An arginine on a strand of the growth inhibitor PemK, from Actinotalea ferrariae, is the most distinctive residue of the site considered here, a charged side chain among largely nonpolar neighbours. The binder is a nanobody, numbered sequentially along its chain.

Target sequence: MVSLSVEAGDLVLVSYPFSAHADEPYKPRPVLVVNAVRQGDETLLCAMVTSNERRWSRPKPGDIRIEEWQEAGLPLQSVIRTRRVWTAEHRDLIRAFGKVSGETLEAARTQLIDLITRAA

Starting nanobody: QVQLVESGGGLVQAGGSLRLACIASGRTSSILDMAWFRQAPGKEREFVAAIVLNVDYTYYGESVKGRFTISRDNAKNTVYLQMNRLKPEDTAVYFCAAGSEQRIILHRAESYDFWGQGTQVTVSS

Backbone model:
Amino acid sequence: MVSLSVEAGDLVLVSYPFSAHADEPYKPRPVLVVNAVRQGDETLLCAMVTSNERRWSRPKPGDIRIEEWQEAGLPLQSVIRTRRVWTAEHRDLIRAFGKVSGETLEAARTQLIDLITRAA
Amino acid sequence: QVQLVESGGGLVQAGGSLRLACIASGRTSSILDMAWFRQAPGKEREFVAAIVLNVDYTYYGESVKGRFTISRDNAKNTVYLQMNRLKPEDTAVYFCAAGSEQRIILHRAESYDFWGQGTQVTVSS
Repeated sequence: MVSLSVEAGDLVLVSYPFSAHADEPYKPRPVLVVNAVRQGDETLLCAMVTSNERRWSRPKPGDIRIEEWQEAGLPLQSVIRTRRVWTAEHRDLIRAFGKVSGETLEAARTQLIDLITRAA
Repeated sequence: QVQLVESGGGLVQAGGSLRLACIASGRTSSILDMAWFRQAPGKEREFVAAIVLNVDYTYYGESVKGRFTISRDNAKNTVYLQMNRLKPEDTAVYFCAAGSEQRIILHRAESYDFWGQGTQVTVSS
């Protein structure tokens, strides 16, 4: 039996618990795996990926355009929302798609590190 | 082995609607994704829409987003493509595809293992 394995930079579909809207419970979301994944790690740090046209044309602070979206395996121009992050377990993975470039991954990581460590 | 049979194609006036169906038969328990592609004369095959069957996650090509809807029937191995506000440039042979791979690029034809024979859609102005 082949299990789904993932690494940093992978674009995956996960089951995301949605709590803000009662009439829109769980729905699957594409996300970027941001953390380095080691043998035995059970937890993934994920950043939201969206194909919202307004986010592509007018990115907000922390947004990263996936300029190589076609090579990354996405059918539409997409943006990484580094201000929308959460943890997932491997059991929450539904499918794996493609992978962003090393440059895109590092840009997303830089945004997260800046958010965590920035001066007030 | 999986067989896919499309139906619902035909001639329709611009601005009209059409609903395609794709019925899967055979060893359908291995199917994880289904998709629609289309090919107009003299053009490359173009991605239209895809659905991840277990969670109904849908993806659409740029040229059809907002006009077409992919869905499935929970009681059957059938996937639908509802096509609204049709334009002459939607004229093409529409193909149903199915895939069983754990990793998939939903909009790329080579991701899909099984294909139907296609159904013609013609939109007159």

That arginine is R95, and nanobody residues from all three CDRs meet it. CDR3 continues along the target's A96 and F97 and reaches the loop from G73 to L76, while CDR2 covers the target's L13, P28 and P30. Each mutant is compared with the parent sequence, the best design up to that point. All structures and effects come from computer modelling of the interface, and none has been measured.

## Mutant 1: D33->E

In CDR1, D33 forms a salt bridge with the target's R95. D33->E appears to impair predicted binding severely, and the mutant has no reliable docked position. Glutamate keeps the charge but adds a methylene group, which suggests that this pairing depends on reach as well as charge.

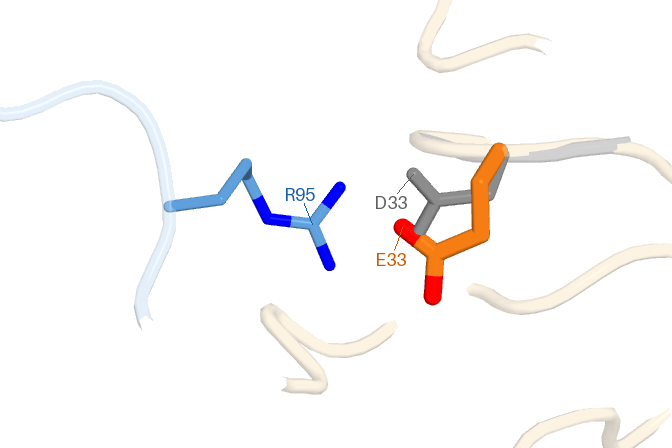
D33->E, laid onto the parent's pose beside target R95, with the old side chain gray, the new one orange and the target's residues blue. Dashes in these pictures mark polar contacts in a single prediction; only those that persist from model to model count as bonds in the text.

## Mutant 2: D33->L/I104->V/R108->K

Here the partner of the target's R95 is edited together with two CDR3 residues: I104, which shares a backbone hydrogen bond with target A96 and rests on F97, and R108, which has no consistent contact. Judged against the parent sequence, the mutant's predicted hold is far looser, and its placement is uncertain. Leucine cannot form a salt bridge, a plausible cause, although the three edits cannot be separated.

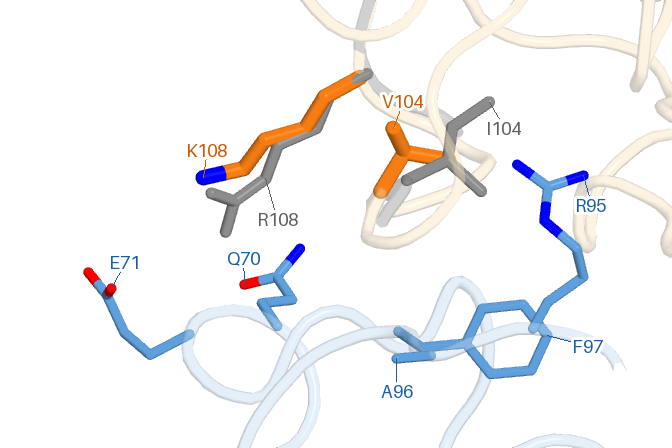
I104->V and R108->K, laid onto the parent's pose, with target Q70, E71, R95, A96 and F97.

## Mutant 3: Y59->F/E101->S/Q102->L

Y59 in CDR2 lies against the target's P75, while E101 and Q102 in CDR3 each make a backbone hydrogen bond to target R95. The computed affinity comes out ahead, and this mutant becomes the parent sequence.

F59 touches both P75 and F97 of the target, and S101 only grazes R95. L102 settles against target L4 and pairs its backbone with that of A96. The nanobody's D33 also presses against R95, and its framework F47 against P75. Added nonpolar contact and backbone pairing probably help, but no single edit can be credited.

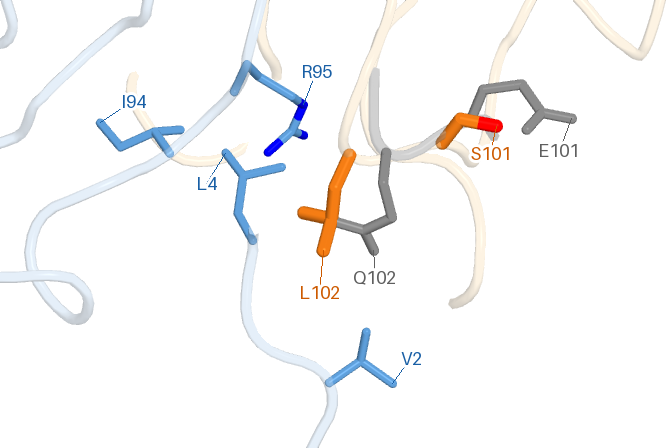
Q102->L and E101->S with target V2, L4, I94 and R95.

## Mutant 4: L32->E/R103->T/I104->F

L32 in CDR1 lies against the target's R95 and makes a backbone hydrogen bond to it. R103 in CDR3 forms a salt bridge with target D10, hydrogen-bonds to the backbone of S5 and rests on A96, the backbone partner of the nanobody's I104. In silico, these edits should lower affinity sharply, and no dependable complex emerges. Threonine has neither arginine's charge nor its length, though the new acid or the bulky ring could also be responsible.

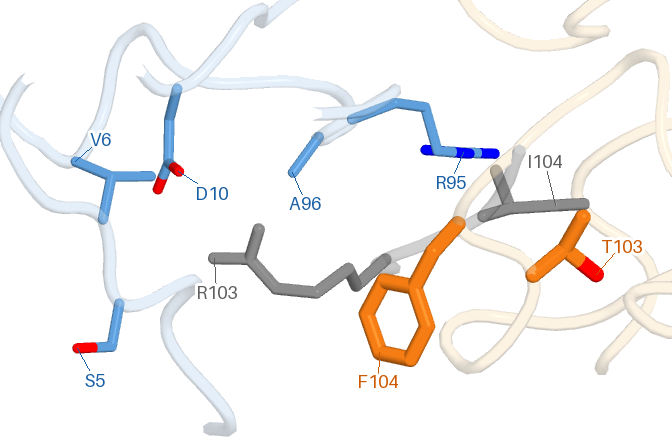
R103->T and I104->F, laid onto the parent's pose, with target S5, V6, D10, R95 and A96.

## Mutant 5: I105->P

I105 in CDR3 sits against the target's G73. Between I105->P and the parent sequence, predicted binding is roughly a tie, and the parent stays. Proline only brushes target G73 and F97. The nanobody's L32 loses its contacts with R95, while L102 gains a backbone hydrogen bond to that arginine. Either these shifts offset one another or the isoleucine contributes little.

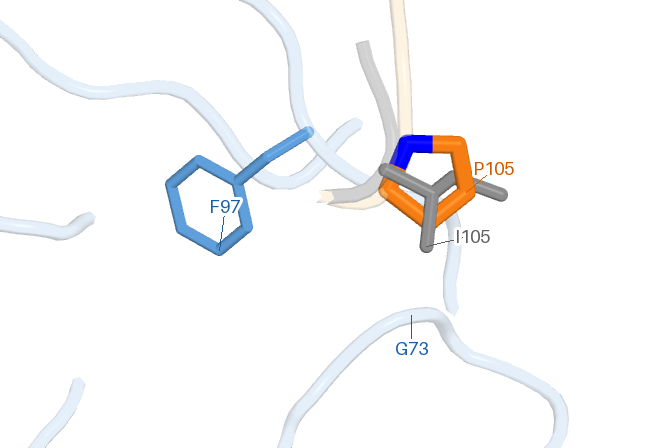
I105->P with target G73 and F97.

## Mutant 6: V52->F

V52 in CDR2 touches the target's L13 and R95. The prediction for V52->F is a worse binder. Phenylalanine keeps the same partners, but CDR3 shifts: S101 gains a backbone hydrogen bond to target R95, I104 meets F97, and H107 leaves P75. The ring may be too large to fit without disturbing the neighbouring loop.

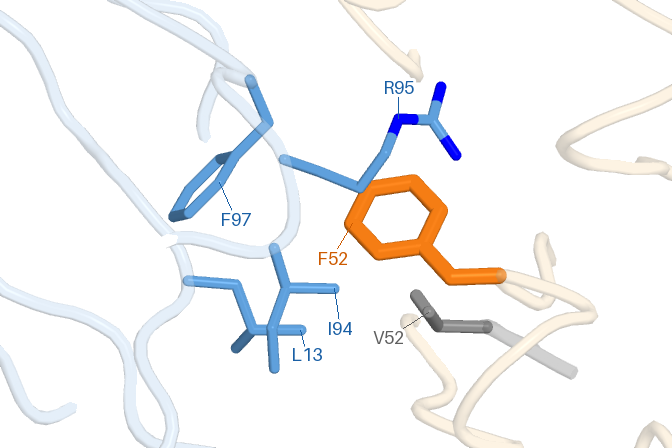
V52->F with target L13, I94, R95 and F97.

## Mutant 7: V55->I

V55, also in CDR2, nestles against the target's P28 and I94. V55->I appears to weaken modelled binding greatly, leaving no trustworthy pose. Isoleucine is only one carbon larger, so a very snug fit is a reasonable inference, although there are no new contacts to confirm it.

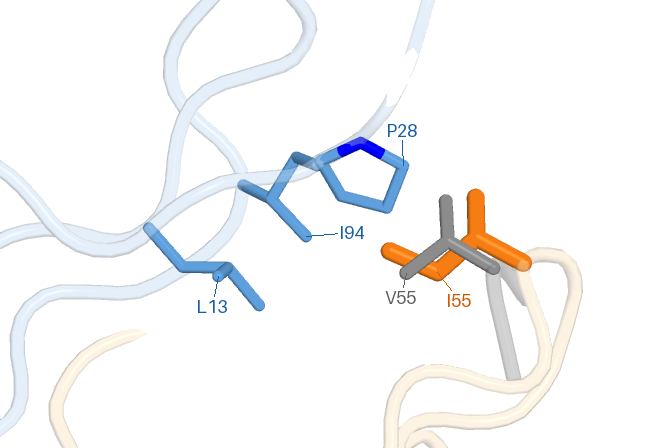
V55->I with target L13, P28 and I94.

## Mutant 8: I104->V

I104 pairs its backbone with the target's A96. Against the parent sequence, the computed hold of I104->V is looser. Valine keeps that hydrogen bond, so the contacts do not explain the decline. The extra carbon of isoleucine may fill space or help to shape CDR3.

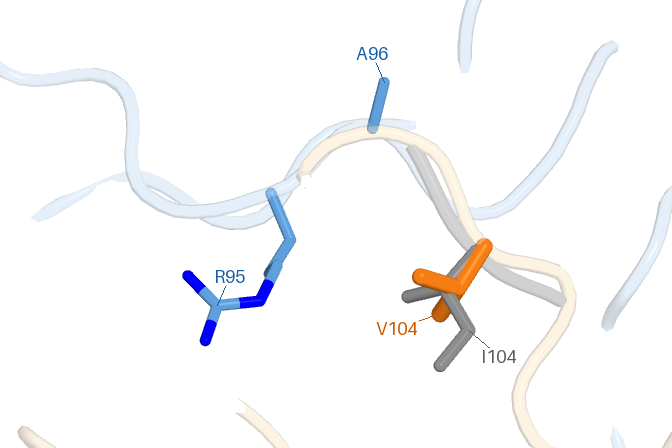
I104->V with target R95 and A96.

## Mutant 9: L102->I

L102 rests on the target's L4 and shares a backbone hydrogen bond with A96. The predicted affinity of L102->I comes out behind. Both interactions survive, leaving no obvious cause. Since the two residues are isomers, shape may matter, with branching next to the backbone fitting less comfortably here.

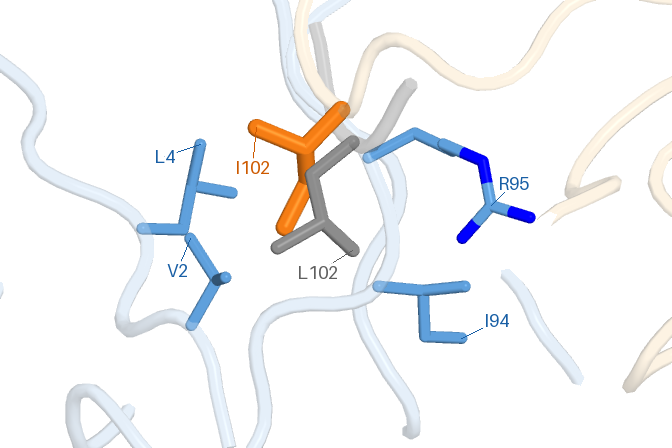
L102->I with target V2, L4, I94 and R95.

## Mutant 10: L102->G

This edit removes the side chain that meets the target's L4, at a residue whose backbone pairs with A96. In silico, L102->G should lower affinity drastically, and the nanobody finds no convincing position. Glycine offers no nonpolar side chain, and its flexibility probably makes the backbone pairing harder to maintain.

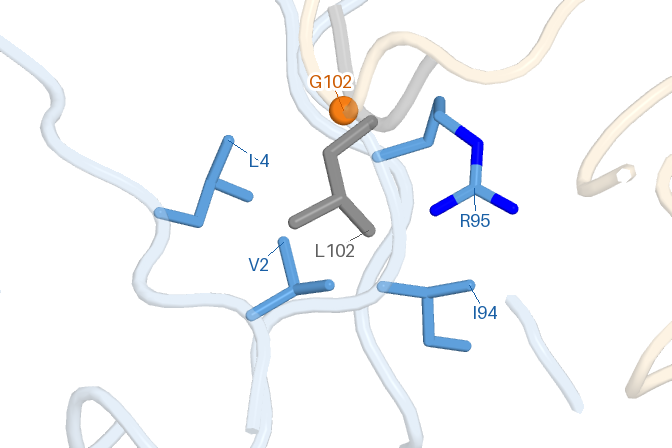
L102->G with target V2, L4, I94 and R95.

## Mutant 11: R103->K

R103 engages the target's D10, A96 and the backbone of S5. With R103->K, the advantage in predicted binding goes to the parent sequence. Lysine keeps the salt bridge and the contact with A96 but loses the bond to S5, and the nanobody's L102 no longer pairs with A96. Positive charge alone seems insufficient, perhaps because arginine's broad guanidinium group can serve several acceptors at once.

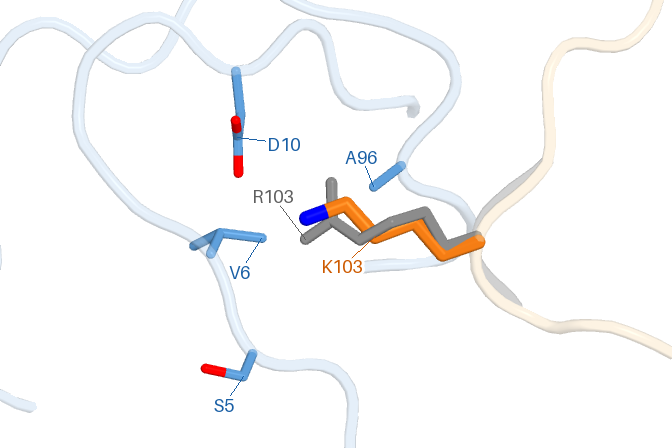
R103->K with target S5, V6, D10 and A96.

## Mutant 12: N54->P/L102->T/R103->M

N54 in CDR2 only skims the target's I94 and R95, whereas L102 and R103 together engage L4, S5, D10 and A96. The computed result is a much worse binder, with no settled pose. Methionine cannot form the salt bridge, threonine offers less nonpolar surface, and proline may distort CDR2. Their individual shares are unknown.

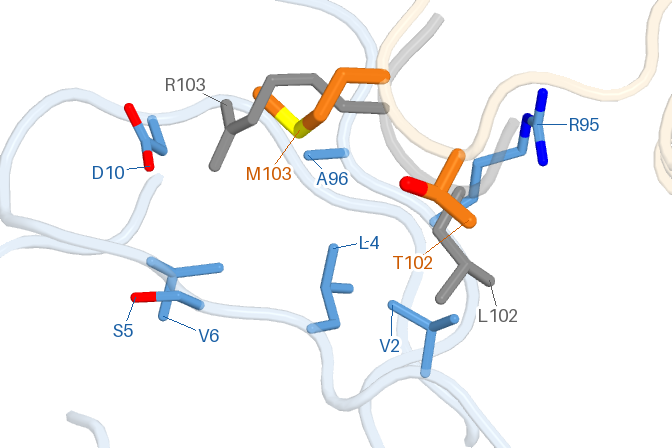
R103->M and L102->T with target V2, L4, S5, V6, D10, R95 and A96.

## Mutant 13: A109->P

A109 lies in CDR3 and has no lasting contact with PemK. A109->P appears to improve predicted binding and is carried into the parent sequence. Proline makes no regular contact either, so the interface does not account for the gain. Its ring restricts the backbone and may hold CDR3 in a suitable shape.

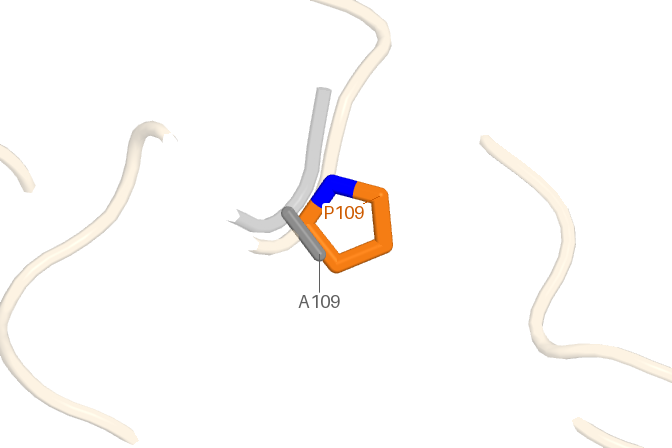
A109->P, with no target residue near enough to be drawn.

## Mutant 14: S101->D

S101 makes only glancing contact with the target's R95. The modelled hold of S101->D is neither clearly firmer nor looser, so serine stays. Aspartate remains at the fringe of R95 and forms no salt bridge. The nanobody's L102 gains contact with target V2, while D33 loses its close packing against R95. An acid near an arginine seems to add little unless it is positioned to pair.

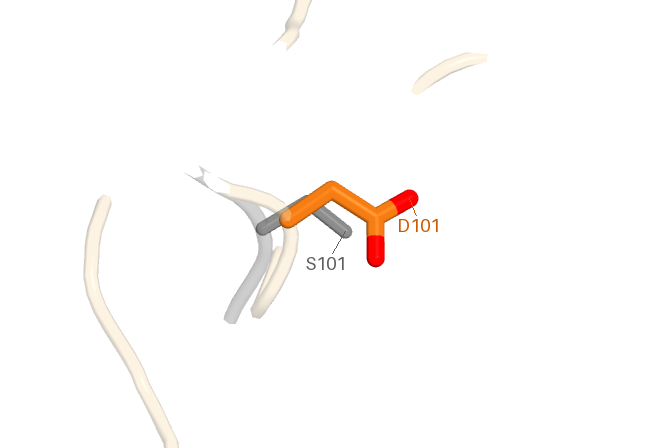
S101->D, with no target residue close enough to be shown.

## Mutant 15: L102->N

In the current parent, L102 touches the target's M1 and L4 and pairs with the backbone of A96. The computed affinity of L102->N comes out far behind. Asparagine keeps the backbone bond but loses both nonpolar contacts. Elsewhere, I104 meets target F97 and H107 hydrogen-bonds to the backbone of L74, without making up the loss. A polar amide probably suits this hydrophobic patch poorly despite being near leucine in size.

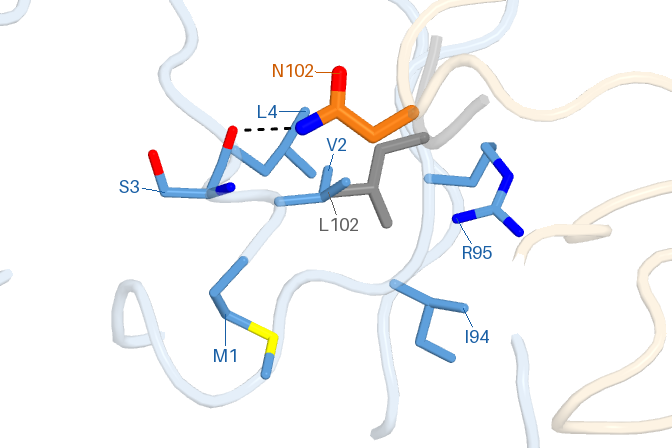
L102->N with target M1, V2, S3, L4, I94 and R95.

## Mutant 16: I105->S

This edit puts a small polar residue in place of the isoleucine that touches the target's G73. In silico, I105->S should not appreciably alter affinity, and the parent sequence is kept. Serine exchanges that contact for a hydrogen bond to the backbone of target F97. With proline also tolerated, this position seems to make few demands on its side chain.

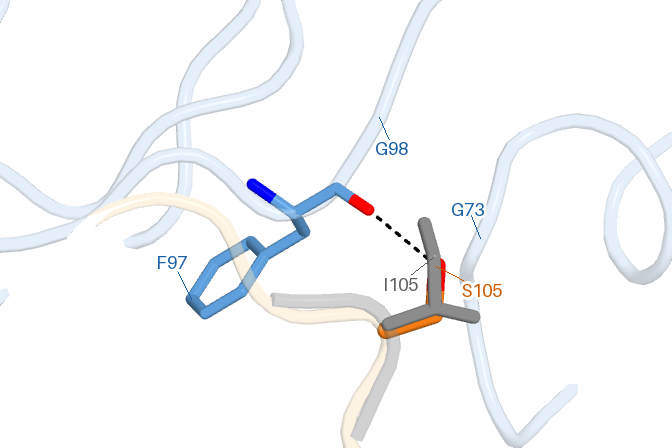
I105->S with target G73, F97 and G98.

## Mutant 17: H107->V

H107 in CDR3 lies across the target's G73, L74 and P75. The advantage in predicted binding goes to H107->V, which becomes the parent sequence. Valine keeps G73 and P75 and gives up L74. The nanobody's R108 now hydrogen-bonds to the backbone of target E71, and I104 leans on R95 while V52 moves off it. A compact nonpolar residue may let CDR3 settle more closely against this loop.

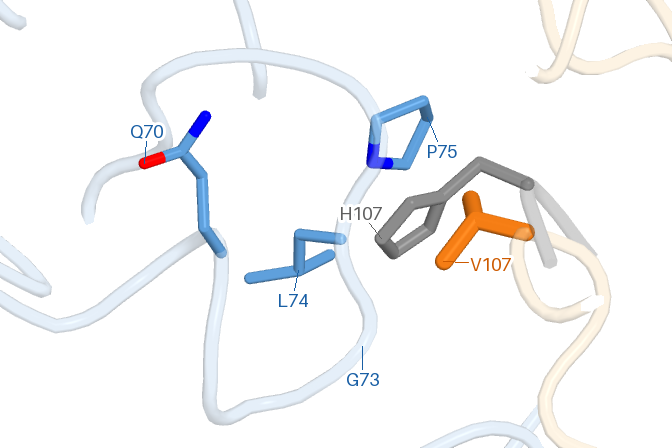
H107->V with target Q70, G73, L74 and P75.

## Mutant 18: Y57->V/R103->K/V107->Y

Y57 in CDR2 spans the target's L13, P28 and P30, R103 engages S5, D10 and A96, and V107 covers G73 and P75. The prediction is a far worse binder that cannot be placed with confidence. R103->K was already unfavourable alone. Removing the ring at 57 and adding one at 107 could compound that loss, but neither edit is isolated.

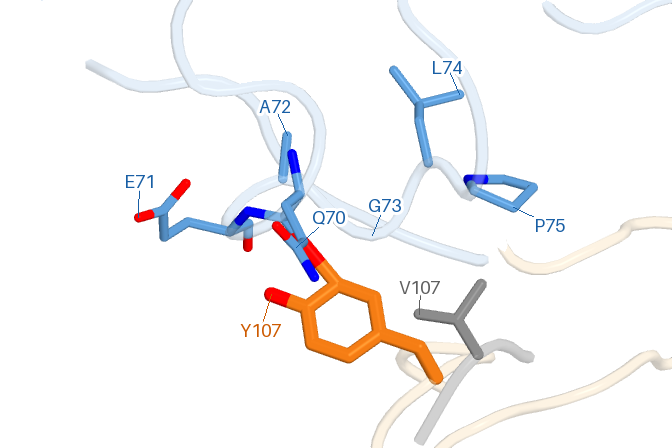
V107->Y with the target residues from Q70 to P75.

## What the target asks of a binder

The best design overall is mutant 17, which combines Y59->F/E101->S/Q102->L with A109->P and H107->V. It has a confidently modelled interface and is predicted to bind far better than the starting nanobody.

Final sequence: QVQLVESGGGLVQAGGSLRLACIASGRTSSILDMAWFRQAPGKEREFVAAIVLNVDYTFYGESVKGRFTISRDNAKNTVYLQMNRLKPEDTAVYFCAAGSSLRIILVRPESYDFWGQGTQVTVSS

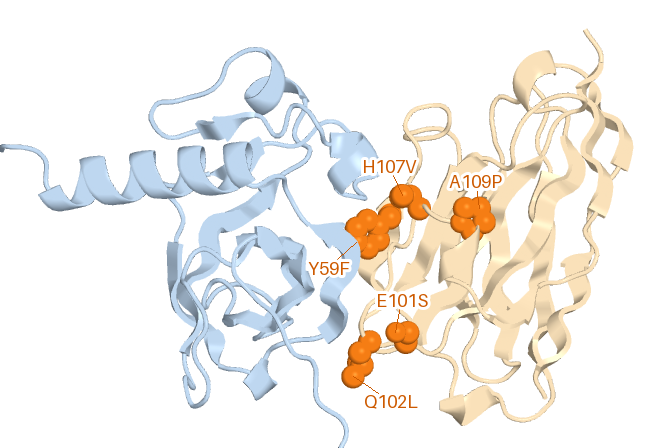
The whole final complex, with the target pale blue, the nanobody pale orange and the side chains that differ from the start as orange spheres.

The predictions favor a CDR3 whose backbone pairs with the target's A96 through positions 102 and 104, flanked by precisely matched charges. On the nanobody, these are aspartate at 33 for the target's R95, and arginine at 103 for its D10 and the backbone of S5.

Around this core, they favor nonpolar side chains of particular size and shape: leucine at 102 against target V2 and L4, isoleucine at 104 against R95, and valines at 52 against L13, at 55 against P28 and I94, and at 107 against G73 and P75. The aromatic Y57 and F59 also cover nonpolar parts of the target, although neither was tested alone. Proline is preferred at 109, away from the interface, while 101 and 105 tolerate the alternatives tried.

The edits to avoid, by these predictions, are added bulk at 52 or 55, a glycine or small polar residue at 102, and apparently conservative swaps in the core: glutamate at 33, isoleucine at 102, lysine at 103 and valine at 104.